# Fitting a minibinder to an RlpA-like barrel

How can a small helical protein grip a surface that mixes aromatic rings, charged side chains and exposed loop backbone? This site, on an RlpA-like double-psi beta-barrel domain-containing protein from Bacteroidota, presents all of them side by side.

Target sequence: MVNFATVTLNAQKGGDSKTGTASYYHSKFVGRKTANGETFSNTKYTAACNQYPLGTYLKVTNNKNGKAVYVKVNDRIGHPKRVIDLTHRAAKDLSFTNSGLANVTIEVVNSDLGQRRILAQTNDEGVSDNTL

Starting minibinder, 93 residues: NDGRPLTEEEYALFANFVLHLFDGAYARLRREGEEALDEIVAELAAELLEELAKDPRYARSFPEIYREVRAEYGDDPEAARLFDAFEAYMRAQ

This is the structural model for those sequences.
Amino acid sequence: MVNFATVTLNAQKGGDSKTGTASYYHSKFVGRKTANGETFSNTKYTAACNQYPLGTYLKVTNNKNGKAVYVKVNDRIGHPKRVIDLTHRAAKDLSFTNSGLANVTIEVVNSDLGQRRILAQTNDEGVSDNTL
Amino acid sequence: NDGRPLTEEEYALFANFVLHLFDGAYARLRREGEEALDEIVAELAAELLEELAKDPRYARSFPEIYREVRAEYGDDPEAARLFDAFEAYMRAQ
Repeated sequence: MVNFATVTLNAQKGGDSKTGTASYYHSKFVGRKTANGETFSNTKYTAACNQYPLGTYLKVTNNKNGKAVYVKVNDRIGHPKRVIDLTHRAAKDLSFTNSGLANVTIEVVNSDLGQRRILAQTNDEGVSDNTL
Repeated sequence: NDGRPLTEEEYALFANFVLHLFDGAYARLRREGEEALDEIVAELAAELLEELAKDPRYARSFPEIYREVRAEYGDDPEAARLFDAFEAYMRAQ
């Protein structure tokens, strides 16, 4: 007798994810060192997040409009409750630069998927250097 | 034209700058403890005042932005001490 019930239950839990408020960095922070020692750039797809290790790849979904972007965690947040701070480039892709804040869902993705998605996002934005 | 209102994005950028300044101060307060509070606030205020001086529209927007930034911290008691000390410091200027 074969029992598949256990496999079915695990499929409904989903991966590591969290919902909360996102912000994005002002251009004044460009050139400062992030927590992992990289130089901060507002034109890359990186993020500050306390929930996951530095180097983690995340899918970030704006819950209001359903748009999503992939980022790599390279920094930490000082705020006790906010879940993620994004580069201006990532926030622009999520269409919340005018509001300043957004409600988002963040999900851990494997590094192969994250790297490929970030590369595709970078190549798709041939005019991205017209940022602030 | 320096007379035009801030755009929505310019306002959001400045609001997030203020938010992230307080994030840094809050993290430092947690790390160094209450005995560092006066120094933390003085350094925070110096950086903020430098930015406010660049554009009168920033100074004009700051009271509303500050209220919003404080609200983002909610009921956190350590944050309340930071914000209360900052307000007292700014009144004394």

All structures and binding effects here are computed, not measured in a laboratory. Each candidate is compared with the parent, the best design so far. Residues belong to the binder unless marked as the target's.

## 1. D23→I + Y73→S

Problem: What does D23→I + Y73→S do to binding?

Solution: Predicted binding falls sharply. In the parent, D23 on helix 1 forms a salt bridge with target R82 and lies against target G78 and H79, while Y73 on helix 3 rests on target H79 and P80. The candidate cannot be placed reliably. Losing the charge, the ring or both could be responsible.

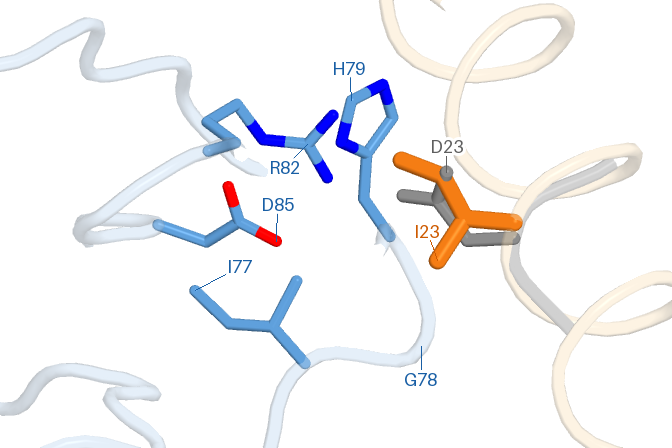
D23→I laid onto the parent's pose, with the old side chain gray, the new one orange, and target I77, G78, H79, R82 and D85 blue. Here and below, any dashes link polar atoms that lie close in one sampled model; only those that persist from model to model count as bonds in the text.

## 2. E72→D

Problem: Should E72→D be considered a gain-of-binding edit?

Solution: No, a large loss is predicted. E72, on helix 3, hydrogen-bonds through its backbone to target H79 and touches target L101. Aspartate keeps the charge on a shorter side chain, yet no dependable complex emerges, leaving the cause unclear.

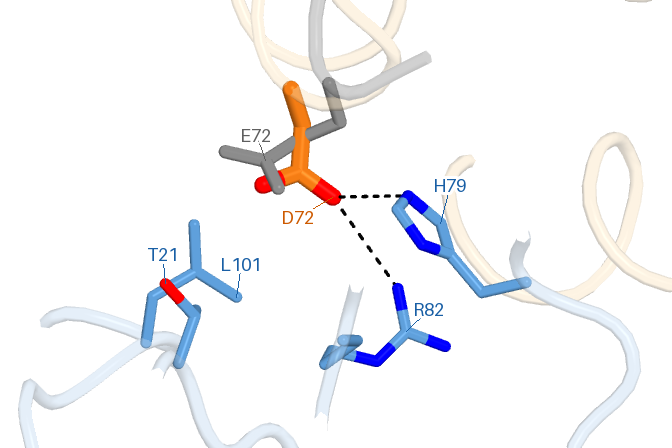
E72→D beside target T21, H79, R82 and L101.

## 3. E8→P + A71→E

Problem: Would E8→P + A71→E compromise the binder's hold?

Solution: Unlikely; the hold is predicted to tighten, and this candidate becomes the parent. Position 8 touches target N98 before and after, while position 71 on helix 3 makes no lasting contact. Proline may steady the start of helix 1, but the contacts do not explain the gain, and neither edit can be credited alone.

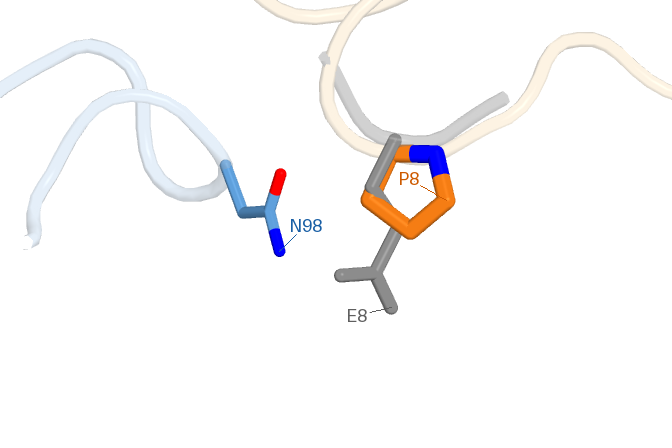
E8→P beside target N98.

## 4. H20→Y + D23→R

Problem: Would H20→Y + D23→R make the binder better?

Solution: Probably not; it is predicted to be far worse, with no trustworthy placement on the target. In the parent, H20 on helix 1 hydrogen-bonds to target S23 and nestles against target Y25 and F29. Tyrosine may crowd that spot, and arginine at 23 would replace the salt bridge to target R82 with like charges. Either could do the damage.

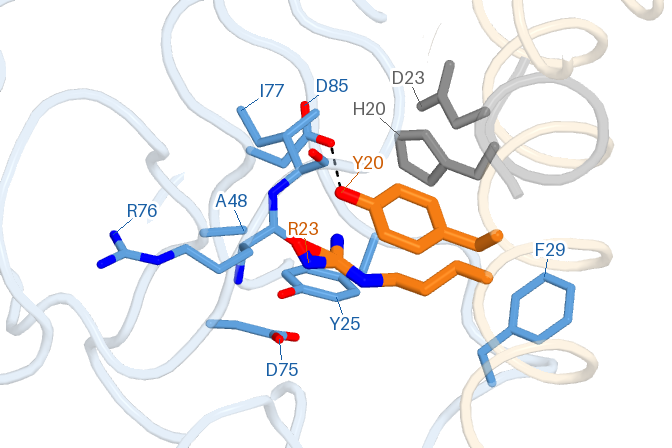
H20→Y + D23→R among target residues including Y25, F29, D75, R76 and D85.

## 5. L19→R

Problem: What is the binding consequence of L19→R?

Solution: Predicted binding is greatly enhanced, and the edit is carried forward. On helix 1, leucine lies against target R82, whereas arginine lies against target L101; N16 also stops packing against target G100. Arginine's long stem can cover a hydrophobic neighbour while its tip stays in water, which may suit this partly polar patch. No new salt bridge appears.

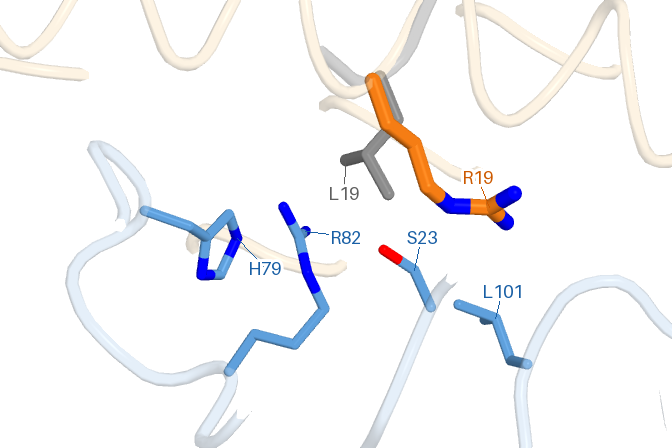
L19→R near target S23, H79, R82 and L101.

## 6. F17→L

Problem: Does F17→L count as a gain-of-binding edit?

Solution: Yes, it gains predicted binding and joins the parent. Leucine on helix 1 keeps phenylalanine's contacts with target H26, K28 and F29. In addition, L21 now reaches target F29, and K54 is no longer near the like charge of target K28. The smaller side chain may let the helix settle more comfortably.

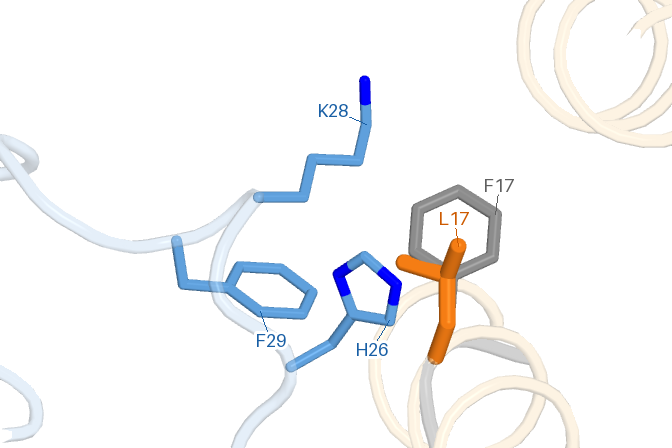
F17→L against target H26, K28 and F29.

## 7. E72→T

Problem: Is E72→T likely to loosen the binder's hold?

Solution: No; the modelled hold stays about the same, and the parent is kept. Threonine preserves the backbone hydrogen bond to target H79 and also bonds to it through its side chain. Meanwhile R19 comes up against the positive target R82, perhaps offsetting that bond. Since threonine is short too, length alone cannot explain the aspartate result.

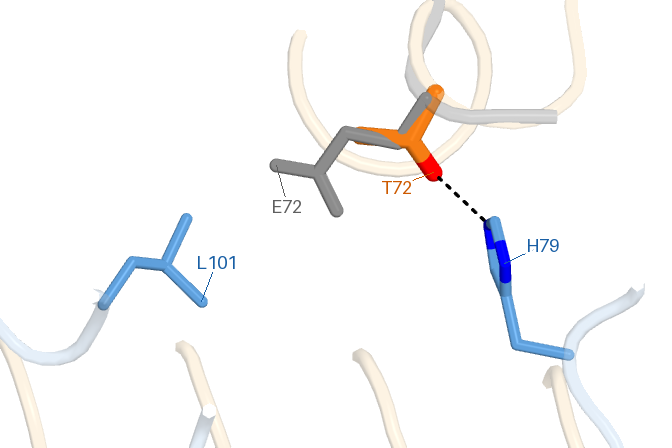
E72→T beside target H79 and L101.

## 8. E35→A

Problem: Would E35→A improve the binder?

Solution: Probably not; predicted binding looks unchanged, so E35 stays. This helix 2 position has no steady contact with the target, with or without its charge.

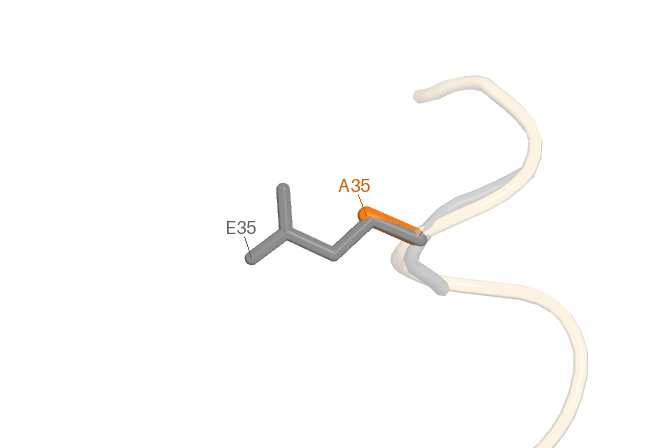
E35→A, with no target residue close enough to draw.

## 9. P8→Q

Problem: How does P8→Q affect binding?

Solution: Computed binding is essentially unaltered, and proline remains. Glutamine touches target N98 just as proline does, suggesting that the rigid ring is not required here.

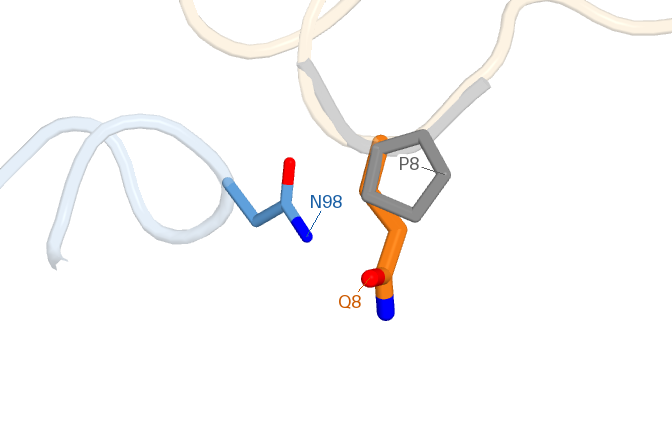
P8→Q next to target N98.

## 10. P8→L

Problem: Is P8→L a gain-of-binding edit?

Solution: No, it is predicted to be neutral and is not kept. Leucine also meets target N98, while L21 slips off target F29. Position 8 appears to accept polar and hydrophobic side chains alike.

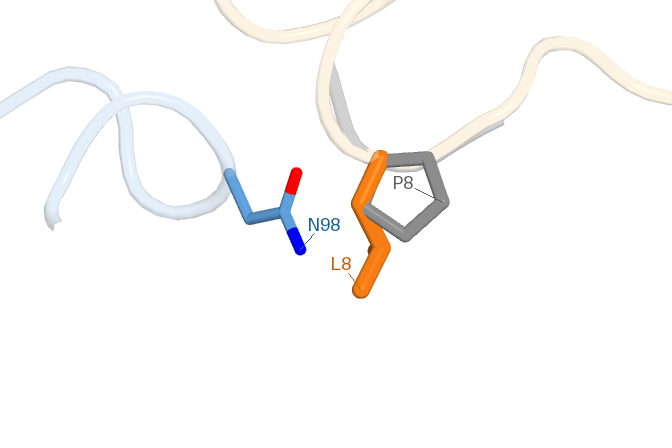
P8→L next to target N98.

## 11. A45→G + L48→I

Problem: Would A45→G + L48→I weaken the hold on the target?

Solution: Unlikely; the hold is expected to stay much the same, and the parent stands. Neither helix 2 position engages the target before or after. K54 moves back near target K28 and L21 leaves target F29, so those details alone probably do not account for the gain from F17→L.

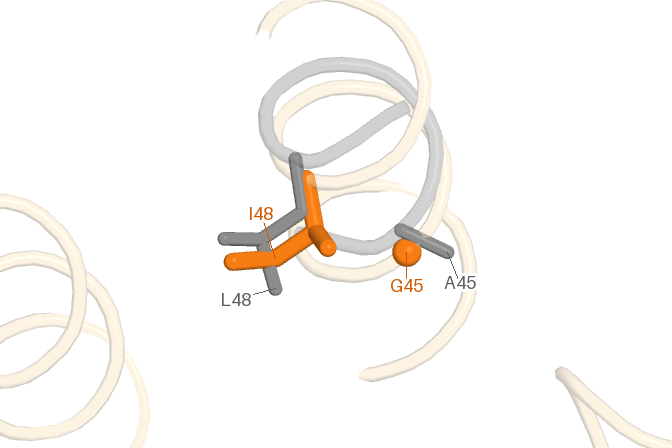
A45→G + L48→I, with no target residue near enough to show.

## 12. Y26→S

Problem: Does Y26→S make a better binder?

Solution: Probably not; the prediction hardly moves, and tyrosine is retained. Its ring on helix 1 rests against target P80, whereas serine only grazes target G78. That ring contact appears dispensable.

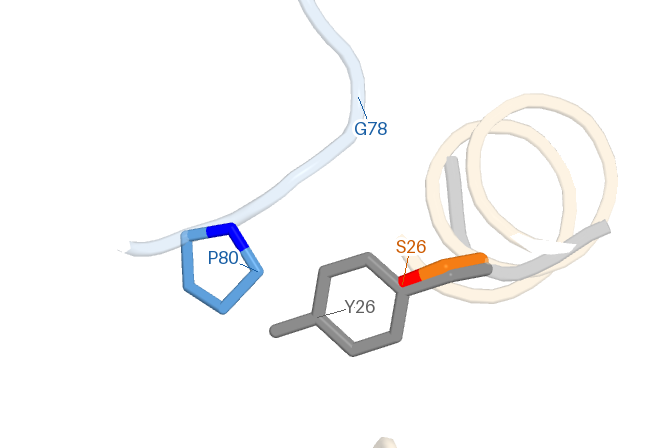
Y26→S near target G78 and P80.

## 13. N16→V

Problem: What does N16→V mean for binding?

Solution: Predicted binding is greatly reduced. Asparagine on helix 1 hydrogen-bonds to the backbone of target Y24 and G100. Valine sits against target Y24, Y25 and H26, but its side chain cannot make those bonds, which probably explains the loss.

The disturbance also spreads. H20 loses its bond to target S23, E9 leaves target T97 and L21 leaves target F29, while A12 meets target N98 and R19 nears the like charge of target R82.

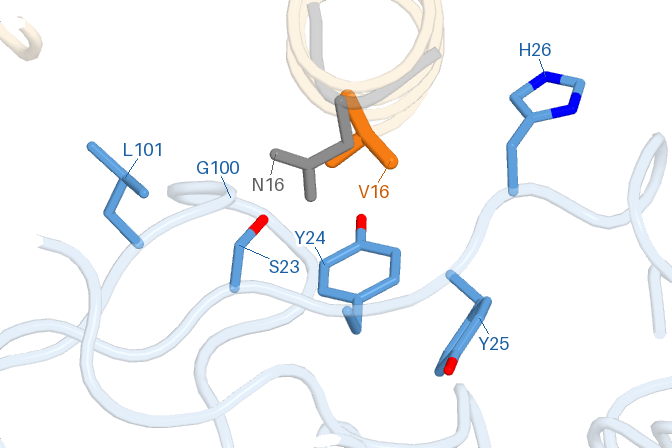
N16→V among target S23, Y24, Y25, H26, G100 and L101.

## 14. P77→E

Problem: Should P77→E be classed as a gain-of-binding edit?

Solution: No, its computed effect is neutral, and the parent is unchanged. Neither residue at this helix 4 position holds a target contact. L21 parts from target F29 at no evident cost.

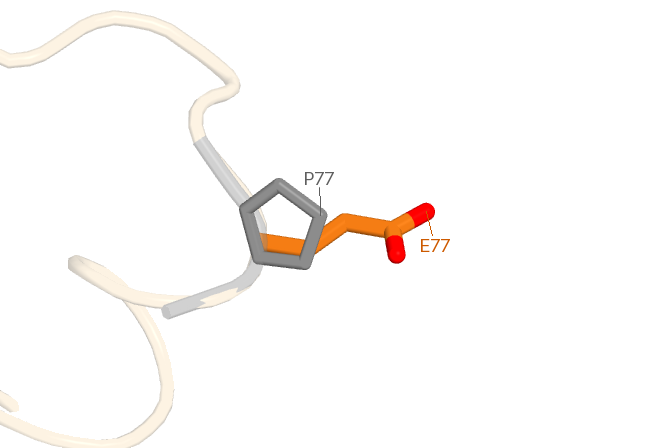
P77→E, with no target residue within drawing range.

## 15. H20→N

Problem: Would H20→N compromise the binder's grip?

Solution: Yes, a weaker grip is predicted. Asparagine keeps the contact with target F29 and hydrogen-bonds to the backbone of target H26, but gives up histidine's bond to target S23 and its packing against target Y25. Nearby, N16 regains packing against target G100 and L21 loses target F29. The new bond seems insufficient to replace what the ring provides.

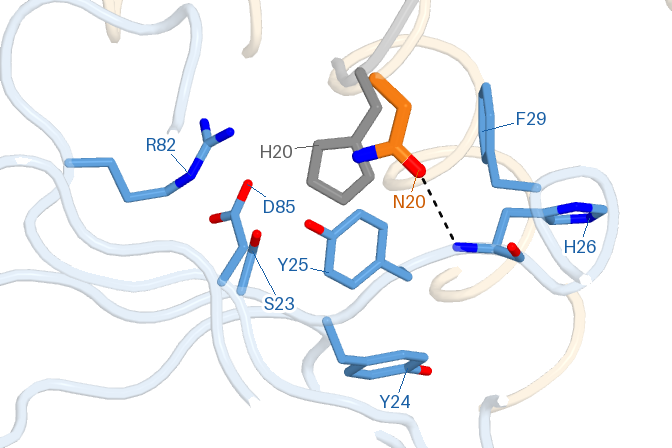
H20→N among target residues including S23, Y25, H26 and F29.

## 16. H20→I

Problem: Would the binder be better with H20→I?

Solution: Probably not; its predicted binding is worse. Isoleucine still lies against target Y25 and F29 but cannot hydrogen-bond to target S23. Together with the asparagine result, this suggests that histidine fits because it supplies both the packing and that particular bond.

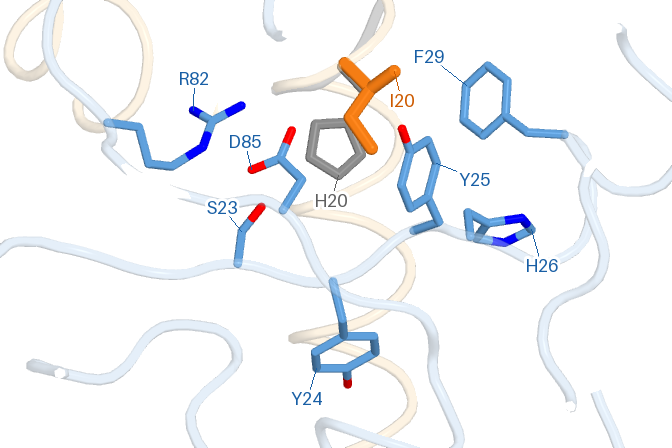
H20→I among target residues including S23, Y25, H26 and F29.

## 17. T7→D

Problem: What effect does T7→D have on binding?

Solution: Modelled binding is about the same, so threonine stays. Position 7 is in the loop before helix 1, where neither side chain makes a lasting target contact.

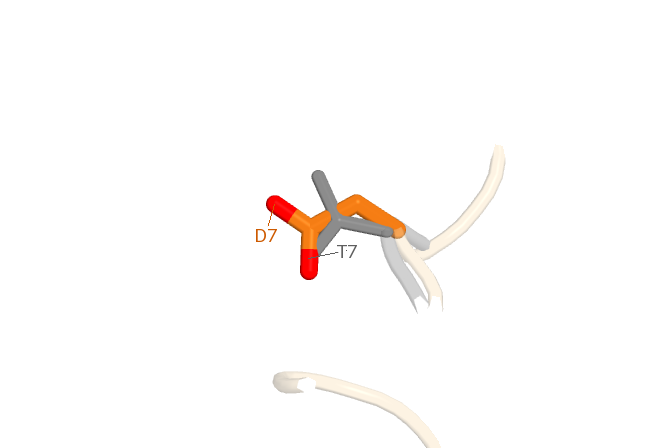
T7→D, with no target residue close enough to appear.

## 18. R19→V + E72→H

Problem: Is R19→V + E72→H a gain-of-binding candidate?

Solution: No, it is predicted to lose heavily. In the parent, R19 touches target L101 and the backbone of E72 bonds to target H79; the candidate has no reliable bound arrangement. Valine may lack the reach, or histidine may sit poorly against the target loop, but their effects cannot be separated.

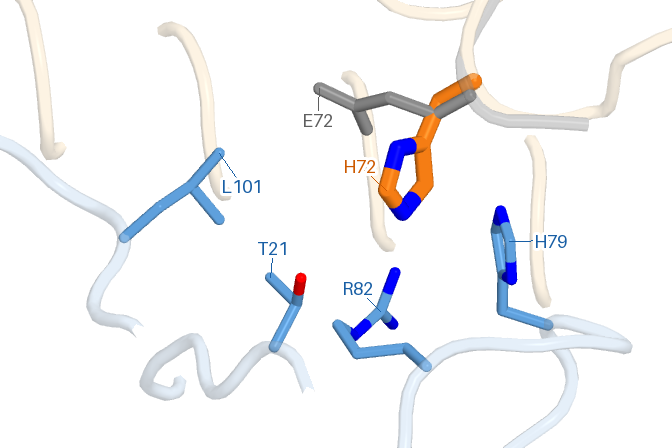
E72→H near target T21, H79, R82 and L101.

## 19. D76→M

Problem: Would D76→M undermine the hold on the target?

Solution: Unlikely; the predicted hold is much the same, and the edit is not kept. Aspartate in this binder loop only brushes target P80, while methionine settles against it. The added hydrophobic contact brings no clear benefit.

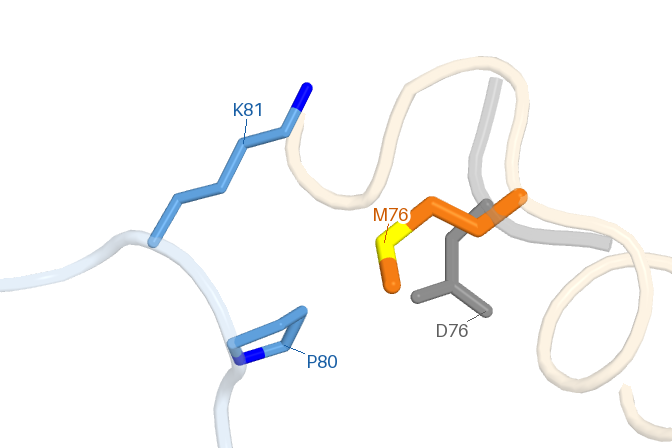
D76→M beside target P80 and K81.

## The best design and what the target wants

The best design is candidate 6, which carries E8→P + F17→L + L19→R + A71→E and is predicted to bind far better than the start, with a confidently modelled interface.

Final sequence: NDGRPLTPEEYALFANLVRHLFDGAYARLRREGEEALDEIVAELAAELLEELAKDPRYARSFPEIYREVREEYGDDPEAARLFDAFEAYMRAQ

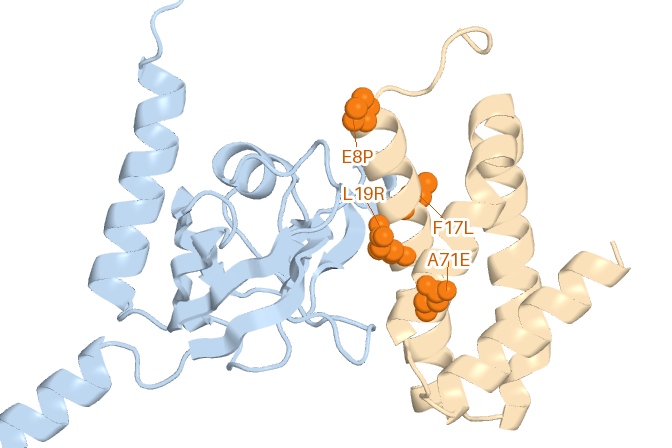
The whole final complex, with the target pale blue, the binder pale orange and the side chains that differ from the start as orange spheres.

The predictions favor an interface built on helix 1, with precisely placed polar groups: asparagine at 16 to bond to the backbone of target Y24 and G100, and histidine at 20 to bond to target S23 while lying against target Y25 and F29. Beside them, they prefer leucine to phenylalanine at 17, facing target H26, K28 and F29, and strongly prefer arginine to leucine at 19, alongside target L101.

They also favor keeping D23 paired with target R82 and Y73 against target H79 and P80, although both are changed only in combined edits. Position 72 bonds to target H79 through its backbone and accepts glutamate or threonine. Other modelled contacts are untested: E9 with target H88, L13 with target Y24 and H26, and the acidic pair E47 and E51 facing the patch formed by target K28 and R32.

The predictions argue against trading the hydrogen bonds at 16 or 20 for hydrophobic packing, and against asparagine at 20 or aspartate at 72. They leave more freedom at positions 8, 26 and 76, and at 7, 35, 45, 48 and 77, which make no steady contact with the target.